Single replacements in a minibinder against a Cyanovirin-N domain-containing protein

The target was a Cyanovirin-N domain-containing protein from Dikarya.

Target sequence: MQFNRLTLLIAAAALTGLSQAYVVQLYTGTECTGDSWERNVWDNTCAHEKGFQSFRMTTNGGSLQLMTIYSPQACAGVSTFQGCVTGVNSITLGQCFNAVNGAGGSNALSSYSSAAHCPN

Starting binder sequence: MKVEGLDIKFMEPGAEEKMSKKLKKRLKRILKRIDRETKKVMDMDEPIEVFIAYHPEIDDFSIIYDPDLPEPVKSVFRRVNAEEAQ

Folding the sequences together gives this model.
Amino acid sequence: MQFNRLTLLIAAAALTGLSQAYVVQLYTGTECTGDSWERNVWDNTCAHEKGFQSFRMTTNGGSLQLMTIYSPQACAGVSTFQGCVTGVNSITLGQCFNAVNGAGGSNALSSYSSAAHCPN
Amino acid sequence: MKVEGLDIKFMEPGAEEKMSKKLKKRLKRILKRIDRETKKVMDMDEPIEVFIAYHPEIDDFSIIYDPDLPEPVKSVFRRVNAEEAQ
Repeated sequence: MQFNRLTLLIAAAALTGLSQAYVVQLYTGTECTGDSWERNVWDNTCAHEKGFQSFRMTTNGGSLQLMTIYSPQACAGVSTFQGCVTGVNSITLGQCFNAVNGAGGSNALSSYSSAAHCPN
Repeated sequence: MKVEGLDIKFMEPGAEEKMSKKLKKRLKRILKRIDRETKKVMDMDEPIEVFIAYHPEIDDFSIIYDPDLPEPVKSVFRRVNAEEAQ
């Protein structure tokens, strides 16, 4: 039998598989309008950003990752959005969500793993 | 909770008061380790921002850092998180 598929354990896939980051496109306006930019958010991090009012998730993260978005300061302010990046009832890839606090936008995103909030 | 060199914030209101004394003692030990090890790799002009997520269901925590820190400092957080999770 021909088993020449010595498929080398695909190092590139392993590198991307080790990443526990979700990726978002952030927008200055609501309804995913206005200027936009991309941000990766690795698990166990709090990413500070310029003000934004809406987002789409463009790449899922790892299992159990909980996305939280904040206003007006840092990852201990008011939560303007929260959702799981994979799994049942998770954030739909590509769907636009607003992330506003009254008339203001958001300026931080966090990720941490929470089996209680994001069960498999 | 105070650790020189770190600016520690709990992500949820009242989380520190809900943690057991034993868990807070473990957290403080780990944060002191992070402070010592980051000082060995880089001088920082400002205290390093650290967020703490409390997980009451399993009586544990997560230590959350800024992904835009210099790589030597981030490596300390990643290594300490991995080693202390065991």

All structures and changes in binding described here were predicted by a computational model, and none was measured.

The first candidate took the starting binder as its template, the design to be edited and compared against, and made the replacement Y65→S. Binder Y65, on the third strand, formed backbone-to-backbone hydrogen bonds with target N44 and C46 and lay against target N44 and T45. Predicted binding was much weaker, and the template was kept. S65 preserved the hydrogen bonds but lost the packing, which suggested that backbone pairing needed support from the tyrosine side chain.

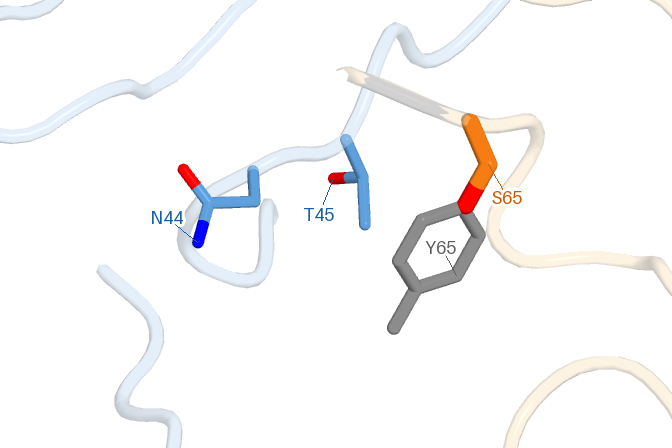
Binder Y65→S, with the old side chain in gray, the new one in orange, and target N44 and T45 in blue. These views use one predicted model apiece and draw its polar contacts as dashes; some don't hold up in repeat predictions, and the text doesn't count them.

H55→S changed a histidine on the binder's second strand that rested against target Y112. This candidate scored far below the template and was dropped. S55 had no stable contact with the target, although binder M11 picked up one with target Y70. Serine was probably too short to stand in for the histidine ring against the aromatic side chain of Y112.

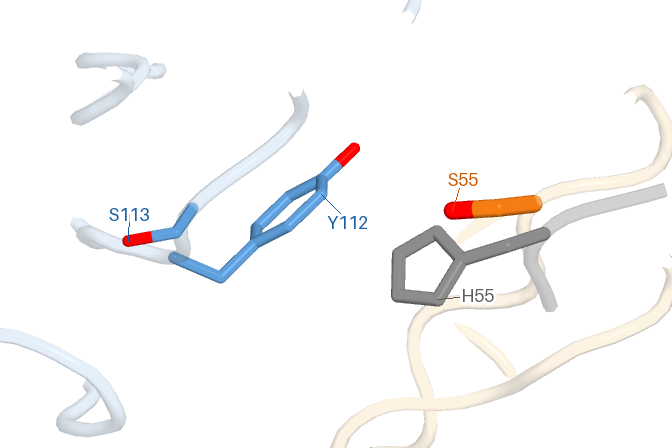
Binder H55→S, shown with target Y112 and S113.

In the loop after the binder's third strand, D68→E lengthened an acidic residue that formed a salt bridge with target R39. The replacement was predicted to destabilize the complex, so D68 stayed. E68 still made the salt bridge, and the contacts alone did not explain the loss. The longer, more flexible glutamate may have been more costly to hold in place.

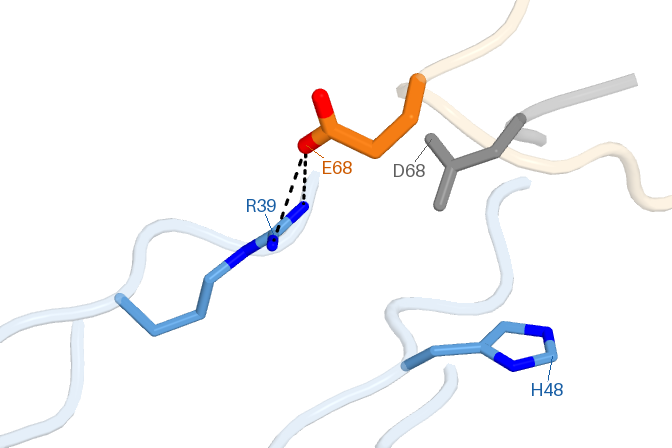
The binder replacement D68→E, with target R39 and H48.

E12→P placed a proline at a binder loop position that had no lasting contact with the target. The candidate was predicted to bind much worse and was set aside. It could not be placed on the target with confidence. Proline restricts the backbone and lacks an amide hydrogen, so it may have distorted the loop that held neighboring binder M11 against target C75 and Y112.

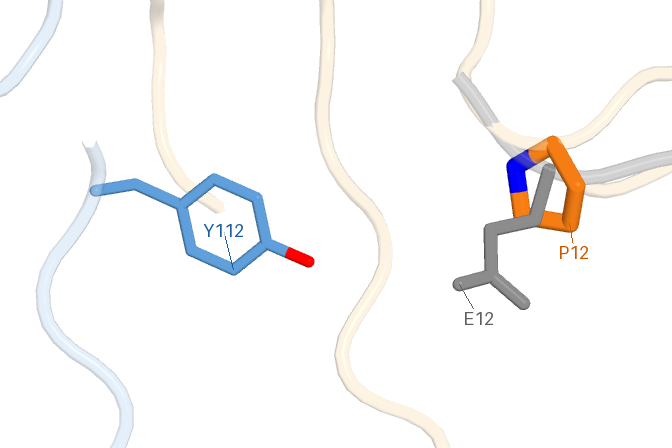
Close-up of binder E12→P with target Y112.

Y65→V put a small, branched hydrophobic residue in place of the binder tyrosine that covered target N44 and T45 and paired with the backbone of N44 and C46. It was predicted to be very harmful, and Y65 was retained. No reliable binding arrangement emerged. Valine generally suits strands, so the loss more likely came from the missing reach and flat surface of tyrosine than from a poor fit to the strand.

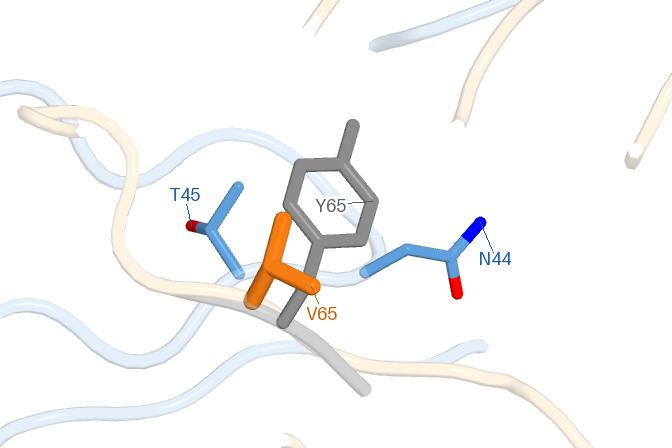
Binder Y65→V beside target N44 and T45.

The next candidate, D68→P, exchanged the binder's salt-bridge partner for target R39 for a proline. It scored far below the template and was not carried forward. Its position on the target was uncertain. Proline both removed the negative charge and constrained the loop, and either effect could have made it more damaging than glutamate had been.

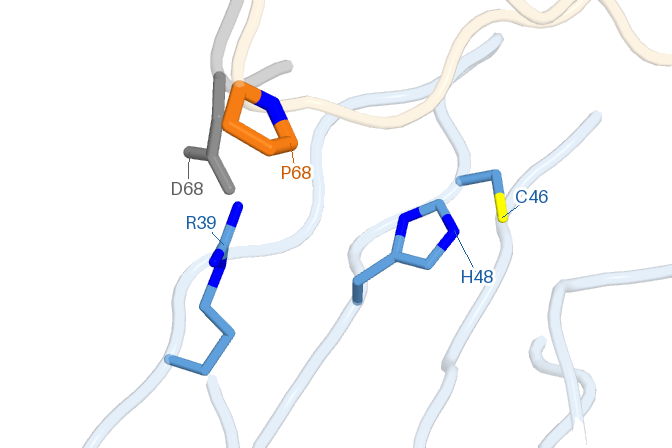
Binder D68→P, with the variant laid onto the earlier design's pose and target R39, C46 and H48 drawn.

M11→A shortened the binder loop methionine that nestled against target C75 and Y112. The replacement was predicted to destabilize the complex greatly, leaving the template unchanged. The modelled complex was too uncertain for new contacts to be read. A methyl group presumably could not fill the space that the long, nonpolar methionine had occupied.

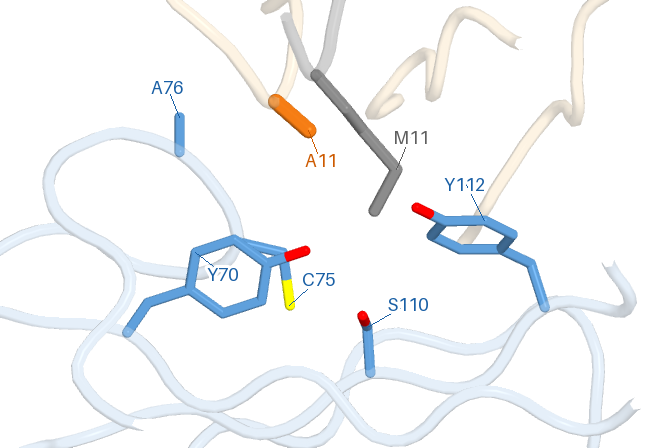
Binder M11→A, shown with target Y70, C75, A76, S110 and Y112.

On the binder's second strand, E49→R reversed the charge of a residue that was hydrogen-bonded to target H48. Predicted binding was far weaker, and E49 was kept. The candidate had no dependable placement on the target. A carboxylate can accept a hydrogen bond from histidine, and the bulkier, positively charged arginine was probably unable to take over that role.

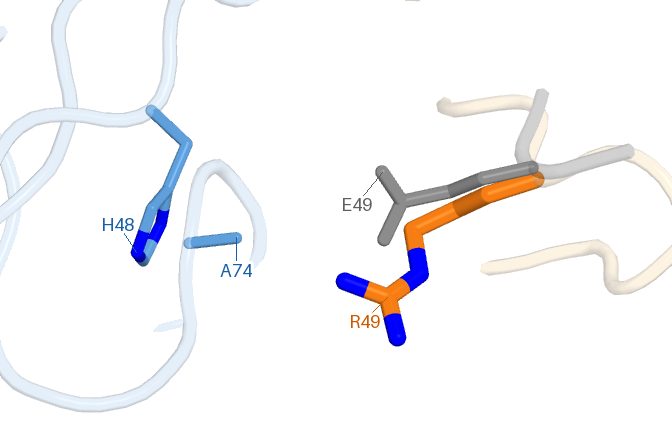
The binder replacement E49→R, with target H48 and A74.

F51→Y added a hydroxyl to the binder's second-strand phenylalanine, whose ring sat against target C46, A74, C75 and A76. This candidate was predicted to bind better and became the template. Y51 kept all of that packing and added a hydrogen bond to the backbone of target C75. The likely advantage was that tyrosine supplied a polar partner for the target backbone without giving up the fit of the ring.

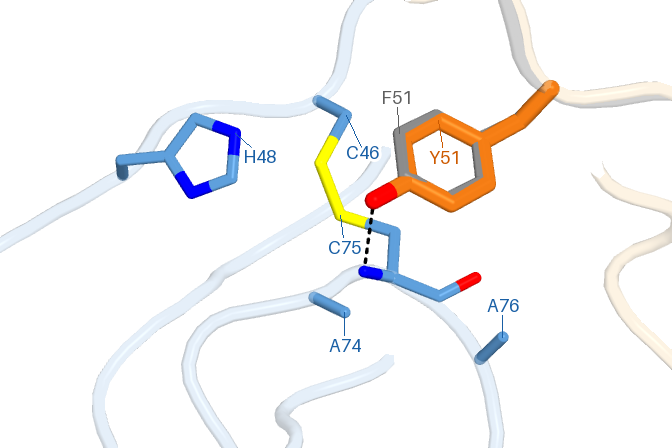
Binder F51→Y, with the old binder laid onto the new pose and target C46, H48, A74, C75 and A76 drawn.

In the template carrying Y51, binder M11 leaned on target Y112, and M11→Q gave it a polar side chain of similar length. The candidate scored far below the template, so methionine stayed. No trustworthy complex was obtained. Taken with the alanine result, this suggested that the position needed nonpolar character as well as reach.

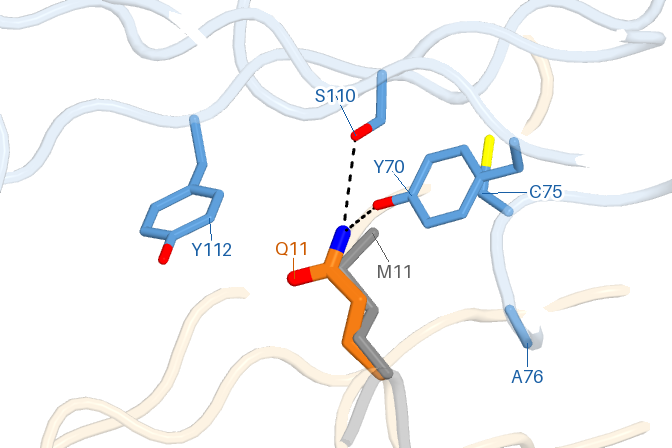
Binder M11→Q, shown with target Y70, C75, A76, S110 and Y112.

K9→I replaced a lysine on the binder's first strand that made no persistent contact with the target. It was predicted to be harmless, scoring about level with the template, and was not adopted. I9 only grazed target A76, while binder M11 gained packing against target C75. These additions at the edge of the interface were apparently too small to matter.

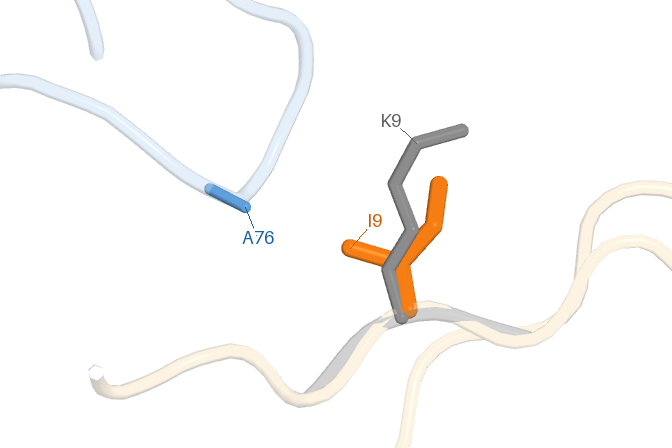
Close-up of binder K9→I with target A76.

Binder D66, in the loop just after the third strand, lightly brushed target C46 and H48. With D66→S, predicted binding was weaker, and the template was retained. S66 kept a faint contact with C46 but no longer reached H48. Aspartate may have contributed through its charge near that histidine or by shaping the binder loop, though such light contacts could not settle the reason.

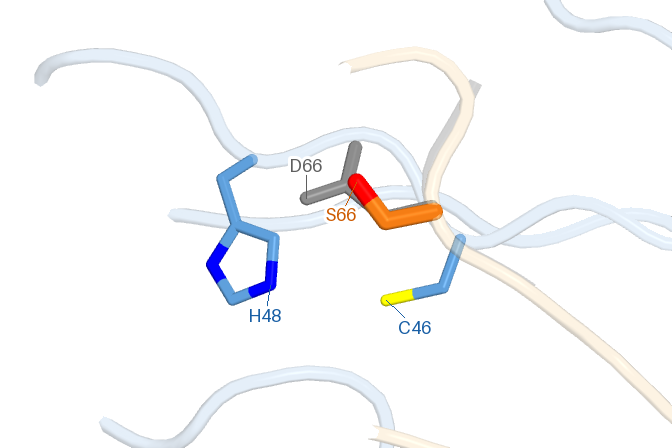
Binder D66→S beside target C46 and H48.

N81→K introduced a longer, positively charged side chain on the binder's second helix, where asparagine made only glancing contact with target N44. The replacement was predicted to be harmful and was discarded. K81 touched N44 just as lightly, so the contacts offered no explanation for the difference.

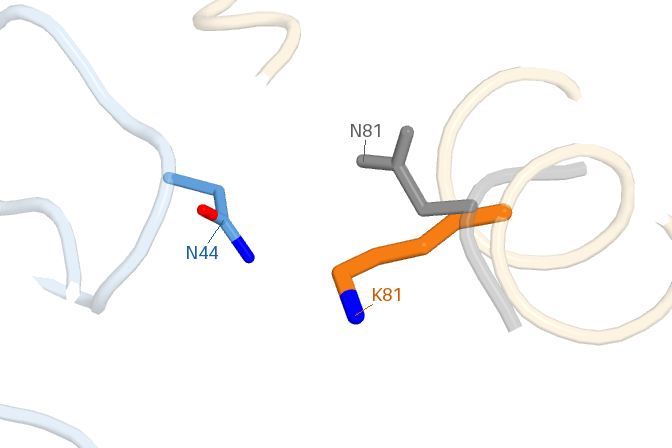
The binder replacement N81→K, with target N44.

Y65→L placed a larger aliphatic residue than valine at the binder position that paired with the backbone of target N44 and C46 and pressed against N44 and T45. The candidate was predicted to bind much worse, and Y65 again stayed. Its binding arrangement could not be established. Serine, valine and leucine had all fallen far short, which pointed to a need for tyrosine's ring, and possibly its hydroxyl, beyond simple hydrophobicity.

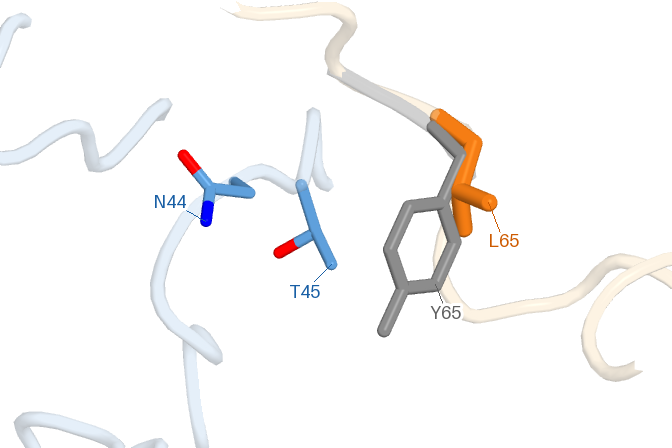
Binder Y65→L, shown with target N44 and T45.

D66→H put an imidazole ring in place of the binder loop carboxylate that skimmed target C46 and H48. It was predicted to destabilize the complex severely and was not kept. The binder could not be positioned reliably. Both histidine and serine removed the negative charge, consistent with a role for the carboxylate, and histidine's bulk may also have crowded the loop or target H48.

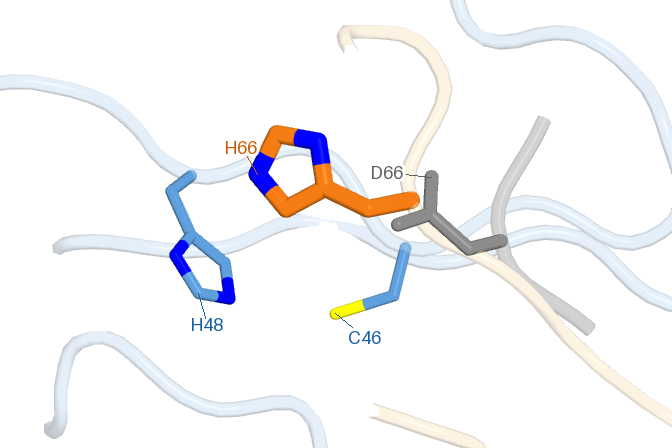
Close-up of binder D66→H with target C46 and H48.

On the binder's third strand, I64→L moved the branch point of a hydrophobic side chain that lay against target N44, T45, C46 and Y112. Predicted binding was stronger, and this candidate, carrying both Y51 and L64, became the template. L64 kept the contacts with N44, T45 and Y112 but lost the one with C46. Binder Y51 also lost its packing against target A74 and its hydrogen bond to the backbone of target C75. The contacts therefore did not explain the gain, although leucine's shape may have let the two surfaces settle together with less strain.

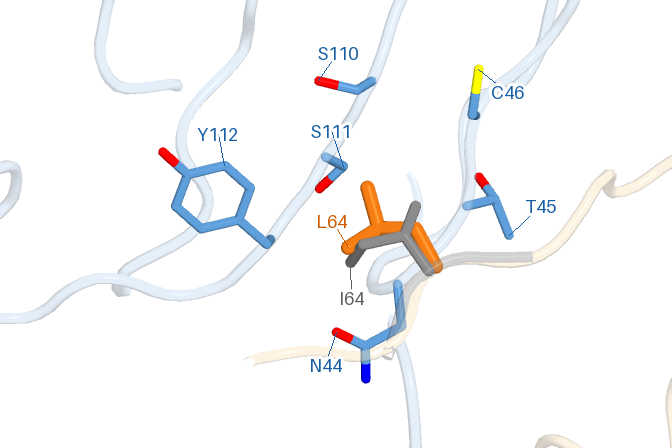
Binder I64→L, with target N44, T45, C46, S110, S111 and Y112.

M11→Q was then tried in the template carrying Y51 and L64, where binder M11 still rested on target Y112. The candidate scored far below the template and was rejected. This time the new contacts could be read: Q11 had left Y112, lay against target Y70 and formed a backbone-to-backbone hydrogen bond with target G77. Binder Y51 regained its contact with target A74, and binder S62 came against target Y112. These new contacts apparently did not make up for the loss of methionine's nonpolar packing on Y112.

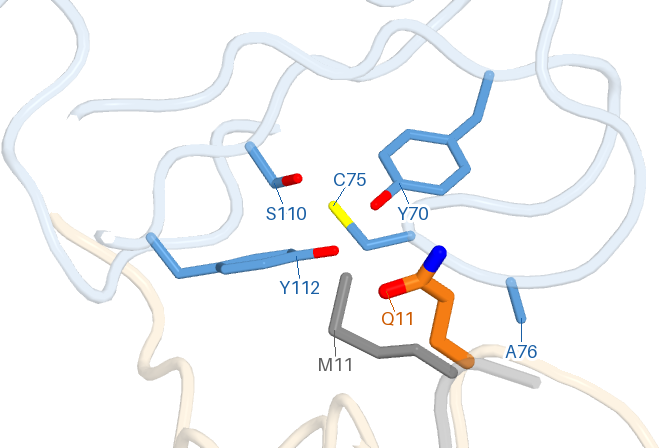
The binder replacement M11→Q, with target Y70, C75, A76, S110 and Y112.

The best design overall carried F51→Y and I64→L. It was predicted to bind far better than the starting binder, and its interface was modelled with confidence.

Final binder sequence: MKVEGLDIKFMEPGAEEKMSKKLKKRLKRILKRIDRETKKVMDMDEPIEVYIAYHPEIDDFSILYDPDLPEPVKSVFRRVNAEEAQ

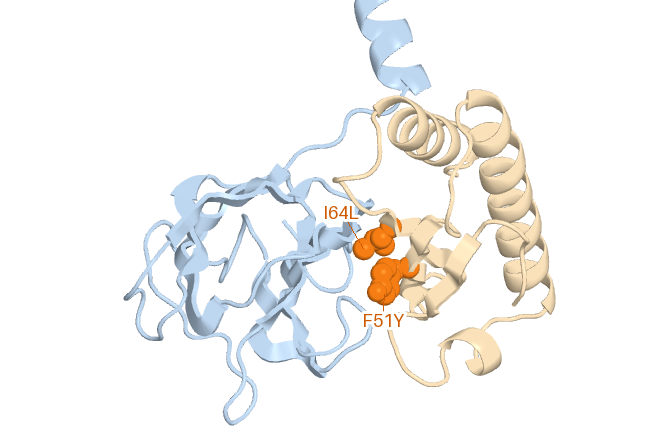
The whole final complex, with the target in pale blue, the binder in pale orange, and the side chains changed by F51→Y and I64→L as orange spheres.

Against this target, the predictions favored a binder strand that paired with the backbone of target N44 and C46 and carried well-fitted side chains. Binder position 65 did best as tyrosine, covering target N44 and T45, and position 64 did better as leucine than as isoleucine. On the neighboring strand, tyrosine was preferred to phenylalanine at position 51, against target C46, C75 and A76. Its hydrogen bond to C75 was absent from the final model, so that bond could not be treated as a requirement.

Target Y112 was the other focus of packing, met by binder M11, A53, H55 and L64. There the predictions favored a long nonpolar side chain at position 11 and the histidine ring over a small polar group at position 55. They also favored acidic binder residues near target H48 and R39: E49 hydrogen-bonded to H48, D66 lay close by, and D68 formed the salt bridge with R39, where aspartate did better than glutamate. The final interface also included binder P67 against target T45, C46 and A47, binder E57 against target A116, and binder A82 against target T16, but these positions and binder A53 were never varied.

The changes to avoid, according to the predictions, were small or aliphatic residues at binder position 65, a shorter or polar residue at 11, serine at 55, loss of the acids at 49, 66 or 68, proline at 12 or 68, and lysine at 81. Even positions with little or no target contact could be sensitive. Both replacements predicted to be helpful were conservative ones that refined a side chain already packed against the target.